# Minibinder mutations at the surface of a START domain-containing protein

The target is a START domain-containing protein from Agaricomycetes.

Target sequence: MASRDNSLTERRNSAASVDQIKLNEAHPPKQNAIEAFNVILPTIKKEILKSRAHWDKHEPRMWARASKLSDDELTAFTIENDLVEVRSAPTSYGYIVFGKIRIPAVNDEEGEGFVHVRIHDPPNRGNADVIFHSLFTDEIRDDPDLPPVNYRAIQTVDKPLEFFNE

Starting binder sequence: MSEMVRFLLKEARKYKTVDEFIEEFPELAKDLAGLIAIAEGYEKEEVREIMRDDEKAAEVLEEYYEKYVEKLIREGELEERR

All structures and mutation effects here are computed predictions, not measurements.

## Binder helix 1 and the target surface around Trp55

The first variant changes binder leucine 8 to tryptophan, lysine 14 to serine, leucine 28 to phenylalanine and arginine 48 to lysine. Both leucines graze target Tyr151, and Leu28 also grazes target Leu8. Lys14 has no stable contact, while Arg48 pairs with target Asp143 and rests on Asp145. Set against the starting design, the variant shows far superior predicted binding and becomes the template for further mutations.

In a shifted pose, Trp8 lies against target Trp55 and hydrogen-bonds to Tyr151, Phe28 brushes target Trp55, and Lys48 pairs with target Asp145. Added aromatic surface may help, but no mutation is isolated.

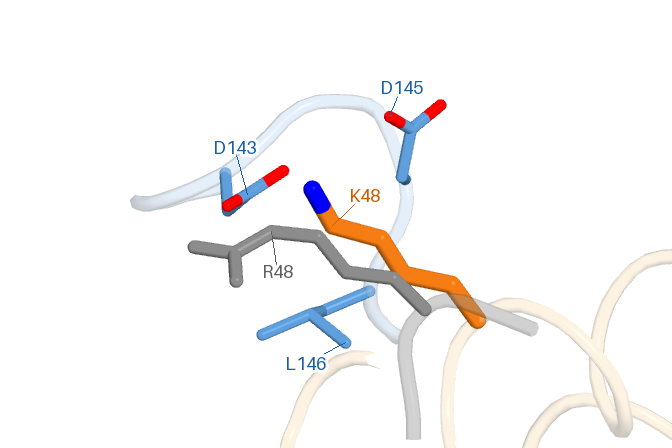
Arginine 48 to lysine, with the old side chain in gray, the new one in orange, and target Asp143, Asp145 and Leu146 in blue. Only one of the repeated predictions is pictured each time, with dashes for its possible hydrogen bonds; the description keeps to bonds found in a majority of the models.

Lysine 10 to isoleucine and glutamate 11 to alanine are tested together. Binder Lys10 rests on target His58, while Glu11 hydrogen-bonds to target His54, touches Trp55 and forms a salt bridge with Lys57. In silico, the pair should lower affinity sharply. The binder moves and neither new residue holds a contact, suggesting that this polar patch favors long, charged partners.

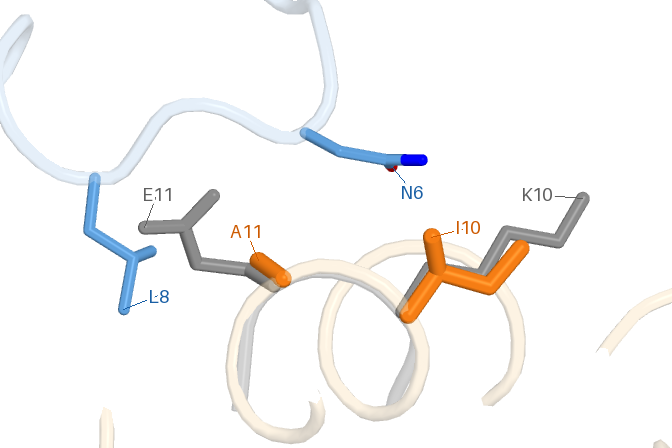
Glutamate 11 to alanine and lysine 10 to isoleucine with target Asn6 and Leu8, the old binder overlaid on the new pose.

Another variant combines glutamate 3 to phenylalanine, glutamate 27 to glutamine, phenylalanine 28 to isoleucine and methionine 51 to phenylalanine. Binder Glu3 pairs with target Arg61 near the like-charged Glu59, Glu27 has no stable partner, Phe28 brushes target Trp55, and Met51 covers target Pro147. Placed in the template, these mutations shift predicted binding very unfavorably. No reliable pose emerges, so contacts cannot explain the loss.

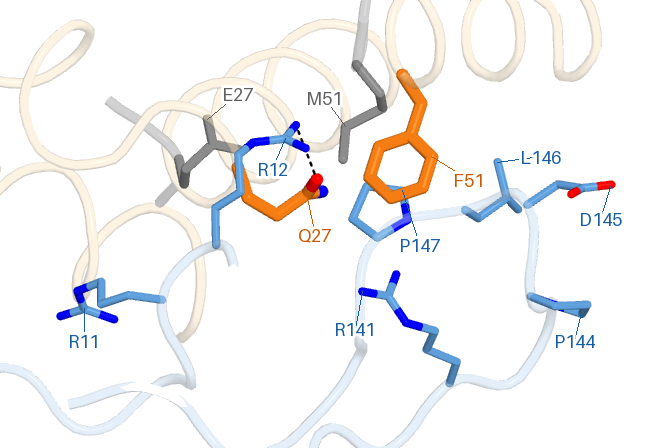
Methionine 51 to phenylalanine and glutamate 27 to glutamine, with target Arg12, Leu146 and Pro147.

Glutamate 3 to lysine comes with tryptophan 8 to isoleucine, glutamate 24 to leucine and phenylalanine 25 to isoleucine. Of these binder residues, only Glu3 (with target Arg61) and Trp8 (with target Trp55 and Tyr151) are engaged. Compared with the template, modelled binding is far inferior. The pose changes, Lys3 meets target Pro60, and Ile8 only grazes target Tyr151. Losing the salt bridges to target Arg61 and Lys57 plausibly contributes.

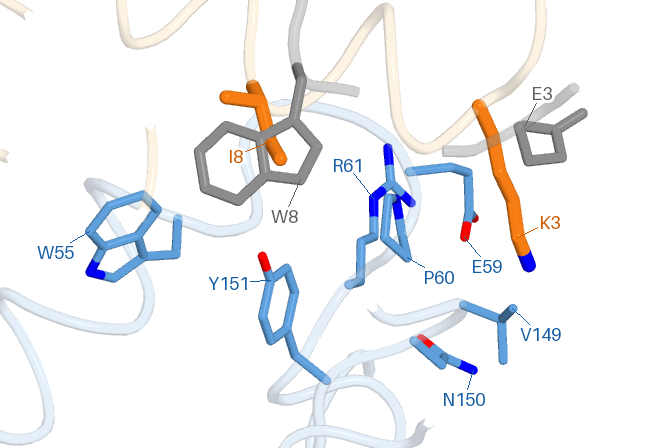
Glutamate 3 to lysine and tryptophan 8 to isoleucine, with target Trp55, Pro60, Arg61 and Tyr151.

The next variant carries phenylalanine 7 to glutamate, glutamates 24 and 27 to asparagine, and lysine 48 to arginine. Binder Phe7 sits among target Trp55, Arg61, Met62 and Tyr151, Lys48 pairs with target Asp145, and both glutamates are unengaged. By computation, the set should lower affinity. In an altered pose, Glu7 hydrogen-bonds to target His54 and still touches Trp55, while Arg48 pairs with target Asp143. A carboxylate probably substitutes poorly for a ring in this largely hydrophobic site.

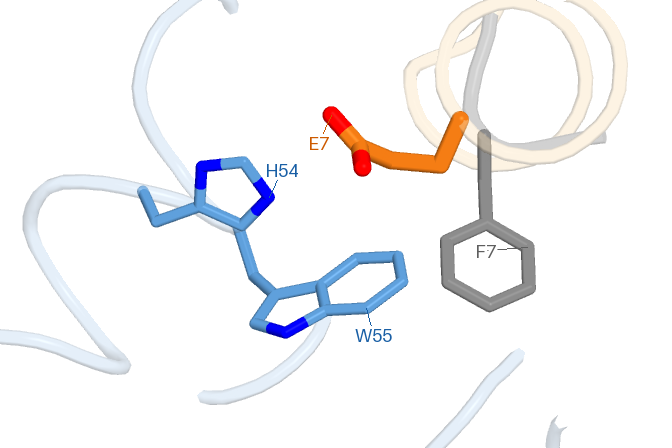
Phenylalanine 7 to glutamate with target His54 and Trp55, the old binder overlaid on the new pose.

Tryptophan 8 to methionine joins phenylalanine 25 to histidine, phenylalanine 28 to lysine and aspartate 54 to glutamate. Binder Trp8 contacts target Trp55 and Tyr151, Phe28 skims target Trp55, and the others lack stable partners. In the template, these mutations shift modelled binding unfavorably. The binder repositions, Met8 scarcely reaches target Tyr151, and the other new residues hold no contact. Removing aromatic rings near target Trp55 may be responsible.

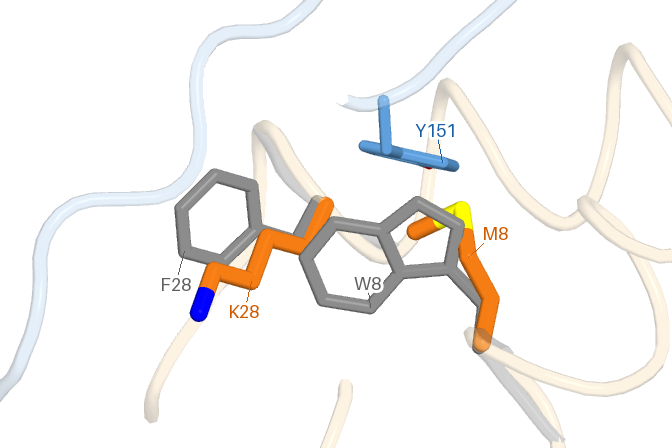
Tryptophan 8 to methionine and phenylalanine 28 to lysine with target Tyr151, the old binder overlaid on the new pose.

## The target segment from Asp145 to Tyr151

Glutamate 24 to asparagine is paired with methionine 51 to lysine. Binder Glu24 is unengaged, while Met51, in helix 4, lies on target Pro147. Against the template, predicted binding proves inferior. Lys51 hydrogen-bonds to the backbone of target Asp145 and Leu146 but approaches Arg141. Charge repulsion and the cost of stripping water from lysine may outweigh the new bonds.

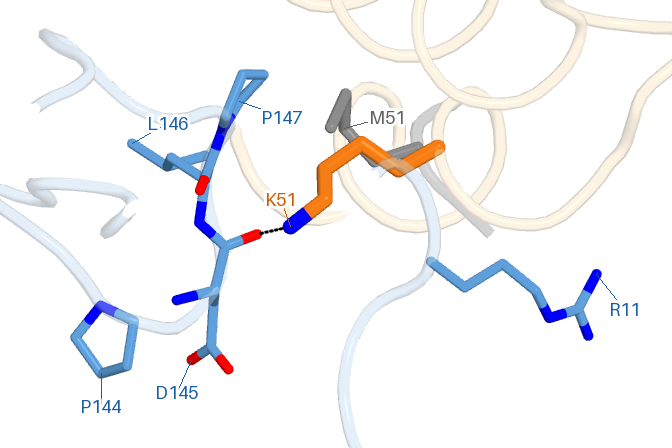
Methionine 51 to lysine, with target Asp145, Leu146 and Pro147.

Tryptophan 8 to leucine is paired with threonine 17 to aspartate. Binder Trp8 contacts target Trp55 and hydrogen-bonds to Tyr151, whereas Thr17, in a binder loop, has no stable partner. In silico, the pair should raise affinity, and this variant becomes the template.

Binder Leu8 merely grazes target Tyr151 and Asp17 is unengaged, but contacts appear elsewhere: Met4 with target Asn150, Phe25 with target Trp55, and Glu27 with target Arg12. The smaller leucine may let its neighbors settle onto the target, although an effect of Asp17 cannot be excluded. Isoleucine and methionine are also smaller than tryptophan, but their variants both removed binder Phe25 as well.

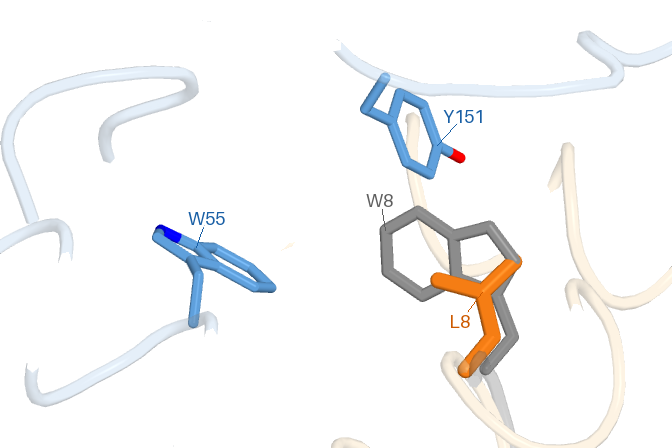
Tryptophan 8 to leucine, with target Trp55 and Tyr151.

## Binder helix 3 and the loop before it

Leucine 8 to tyrosine accompanies phenylalanine 25 to tyrosine, glutamate 27 to aspartate and leucine 35 to isoleucine. Binder Leu8 grazes target Tyr151, and Leu35 covers target Pro147. Phe25 now contacts target Met1, Arg4 and Trp55, while Glu27 lies along target Leu8 and Thr9 and pairs with Arg12. Introduced into the template, the mutations shift predicted binding very unfavorably.

In the changed pose, Tyr8 hydrogen-bonds to target Tyr151 and Ile35 stays on target Pro147, but Tyr25 only skims target Arg12 and Asp27 disengages. Aspartate may be too short to keep the salt bridge.

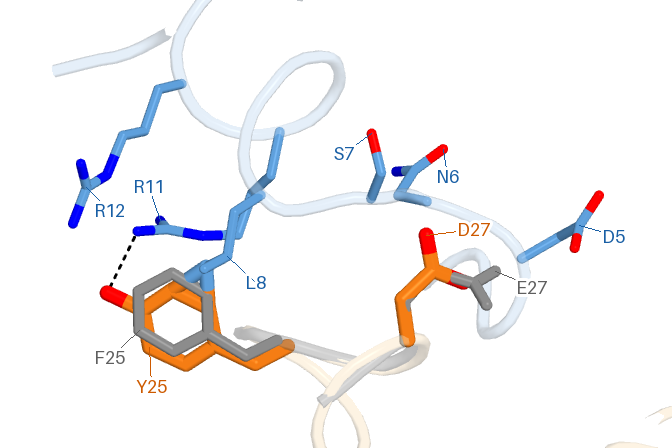
Phenylalanine 25 to tyrosine and glutamate 27 to aspartate with target Leu8, Arg11 and Arg12, the old binder overlaid on the new pose.

The following variant has phenylalanine 25 to serine, glutamate 27 to asparagine, lysine 48 to arginine and methionine 51 to lysine. Binder Phe25 and Glu27 hold the target's N-terminal region, Lys48 now pairs with target Asp143, and Met51 covers target Leu146 and Pro147. By computation, affinity should fall steeply. The binder cannot be placed with confidence, perhaps because two separate patches are disturbed at once.

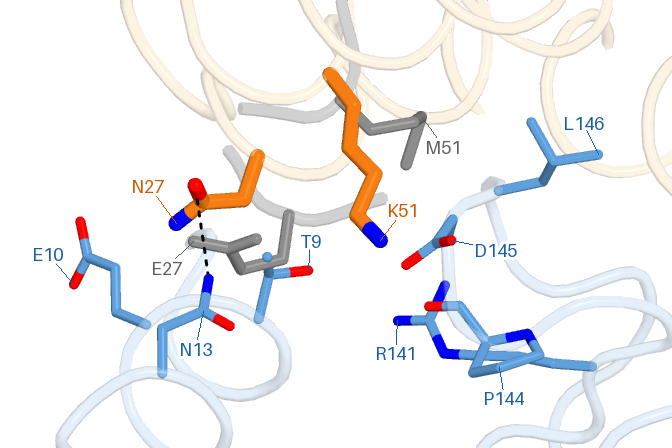
Methionine 51 to lysine and glutamate 27 to asparagine, with target Thr9, Arg141, Asp145 and Leu146.

Methionine 4 to phenylalanine is combined with glutamate 27 to asparagine, phenylalanine 28 to leucine and aspartate 31 to asparagine. Binder Met4 spans target Arg61 and Pro148 through Tyr151, and Phe28 now nests among target Leu8, Trp55, Met62 and Tyr151. Both acidic residues pair with target Arg12. Set against the template, modelled binding is far inferior.

After the binder shifts, Phe4 and Leu28 retain only target Tyr151, Asn27 grazes target Glu139 and Glu166, and Asn31 keeps the hydrogen bond to target Tyr151. Thinner packing and two lost salt bridges probably both matter.

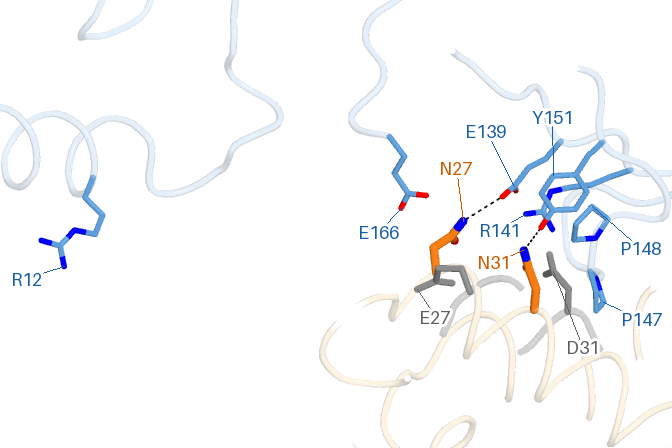
Aspartate 31 to asparagine and glutamate 27 to asparagine, with target Arg12, Glu139, Tyr151 and Glu166.

Another set comprises phenylalanine 25 to methionine, glutamate 27 to tryptophan, phenylalanine 28 to tyrosine and leucine 35 to phenylalanine. Together, the original residues cover the target's N-terminal region, Trp55, Met62, Pro147 and Tyr151. Placed in the template, the set shifts computed binding very unfavorably. Three larger side chains could crowd the interface, but there is no dependable pose to confirm this.

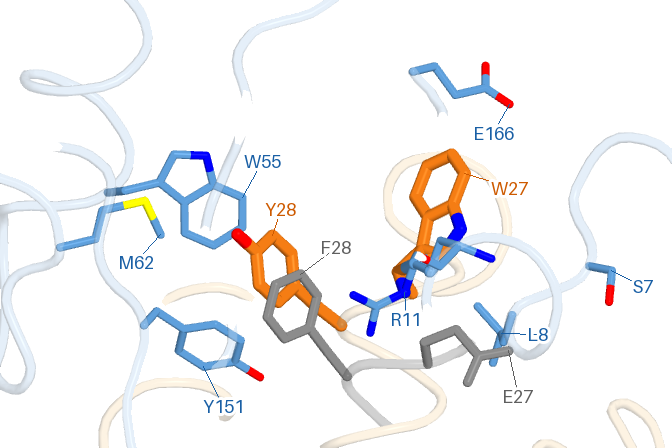
Glutamate 27 to tryptophan and phenylalanine 28 to tyrosine, with target Leu8, Trp55, Met62 and Tyr151.

## The target's N-terminal region around Arg12

Phenylalanine 25 to serine and glutamate 27 to asparagine are next tested without other mutations. Binder Phe25 touches target Met1, Arg4 and Trp55, and Glu27 pairs with target Arg12. Relative to the template, predicted binding is inferior. Ser25 holds no contact, and Asn27 trades the salt bridge for a backbone hydrogen bond with target Arg12, apparently an incomplete replacement.

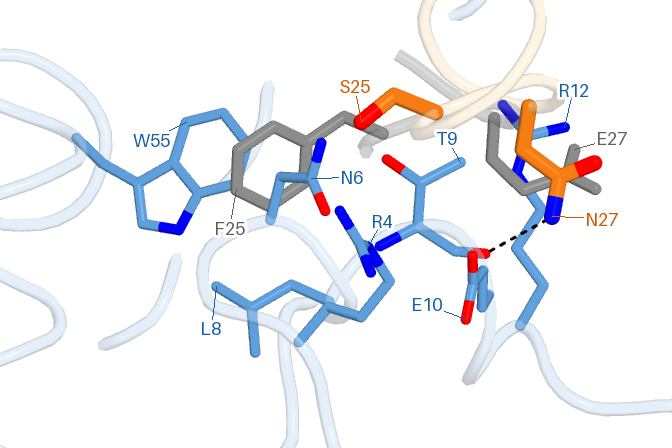
Glutamate 27 to asparagine and phenylalanine 25 to serine, with target Arg4, Arg12 and Trp55.

Glutamate 27 to asparagine then appears with glutamate 62 to tyrosine. Binder Glu27 engages target Leu8, Thr9 and Arg12, while Glu62, in helix 5, has no stable partner. In silico, the pair should lower affinity. The pose moves and neither new residue engages the target. Since position 62 makes no contact in either form, the loss of Glu27 is the likelier cause.

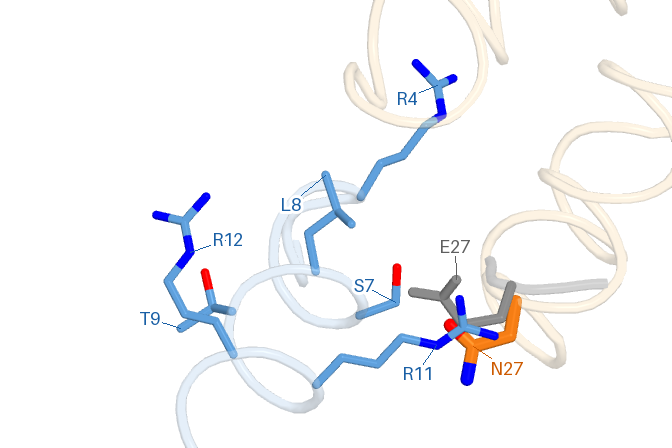
Glutamate 27 to asparagine, with target Leu8, Thr9 and Arg12.

Serine 14 to phenylalanine comes with phenylalanine 25 to leucine, proline 26 to aspartate and lysine 48 to alanine. Binder Ser14 skims target Lys57, and Pro26 is unengaged. Phe25 rests on target Met1, Arg4 and Trp55, and Lys48 meets target Asp143, Asp145 and Leu146. In the template, these mutations shift predicted binding very unfavorably.

The binder moves, Phe14 and Leu25 find no partner, Asp26 grazes target Arg12, and Ala48 scarcely reaches target Asp145 and Leu146. Losing the ring at 25 and the salt bridge at 48 may account for the drop.

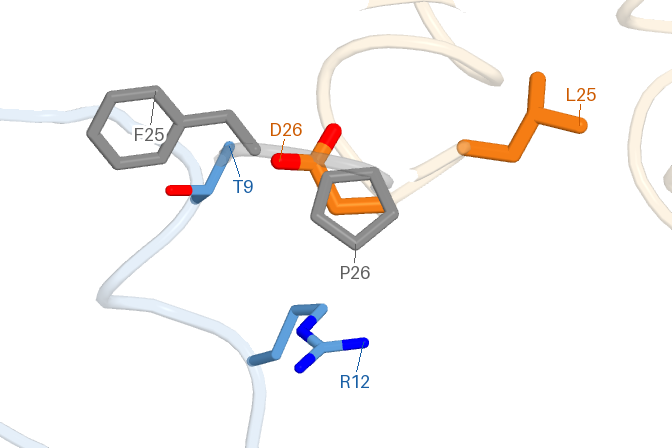
Phenylalanine 25 to leucine and proline 26 to aspartate with target Thr9 and Arg12, the old binder overlaid on the new pose.

Glutamate 27 to tryptophan joins phenylalanine 28 to isoleucine, leucine 35 to methionine and lysine 48 to histidine. Binder Glu27 and Lys48 pair with target Arg12 and Asp143 respectively, Phe28 fills the site beside target Trp55, and Leu35 covers target Pro147. Against the template, modelled binding is far inferior.

In a new pose, Trp27 lies on target Thr137, Glu139 and Tyr151. Binder Ile28, Met35 and His48 touch only target Trp55, Pro147 and Asp145, respectively. The tryptophan's contacts seem unable to offset the lost ion pairs and aromatic packing.

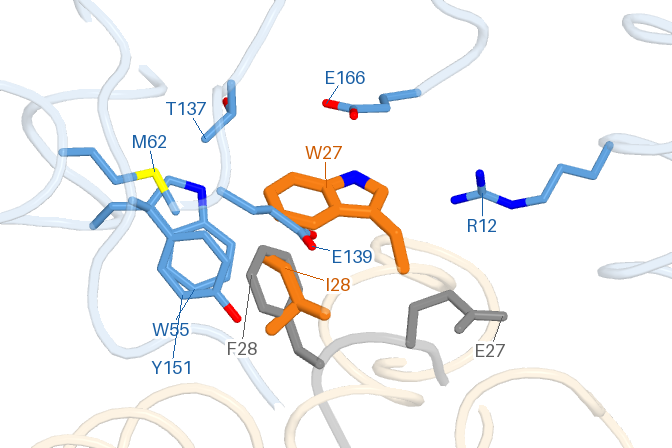
Glutamate 27 to tryptophan and phenylalanine 28 to isoleucine, with target Trp55, Thr137, Glu139 and Tyr151.

## The whole interface

The best design is the variant made by tryptophan 8 to leucine and threonine 17 to aspartate. It differs from the starting binder at Ser14, Asp17, Phe28 and Lys48, and its predicted binding is far stronger.

Final binder sequence: MSEMVRFLLKEARSYKDVDEFIEEFPEFAKDLAGLIAIAEGYEKEEVKEIMRDDEKAAEVLEEYYEKYVEKLIREGELEERR

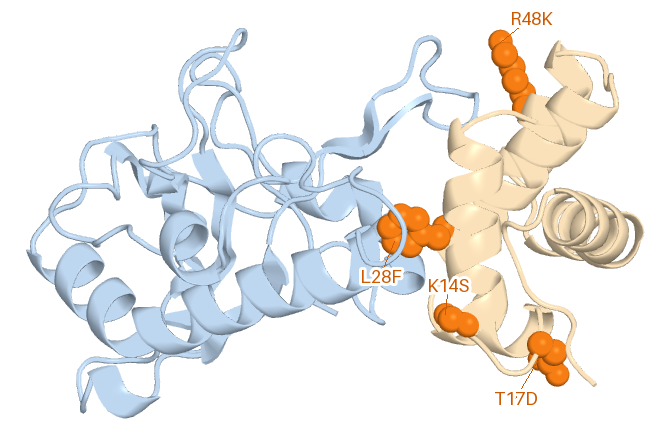
The final complex, with the target in pale blue, the binder in pale orange, and side chains that differ from the start as orange spheres.

The predictions favor a hydrophobic center, with binder Phe7 and Phe28 against target Trp55, Met62 and Tyr151, flanked by binder Met4 and Phe25. Leucine suffices at binder position 8, even though tryptophan and tyrosine make more direct contact there.

Around that center, they favor complementary charges: binder Glu27 and Asp31 for target Arg12, Glu11 for target Lys57, Lys10 for target Glu59, and Lys48 for target Asp143. The patch formed by target Leu146 and Pro147 suits nonpolar partners, supplied by binder Leu35, Ile38, Val47 and Met51.

The predictions disfavor charge at binder positions 7, 28 and 51, removal of the charged pair at 10 and 11, and replacement of Phe25, Glu27 or Phe28, even by close relatives. Because every variant carries several mutations, these preferences are inferences, best supported where the same pattern recurs, as it does at positions 25, 27 and 28.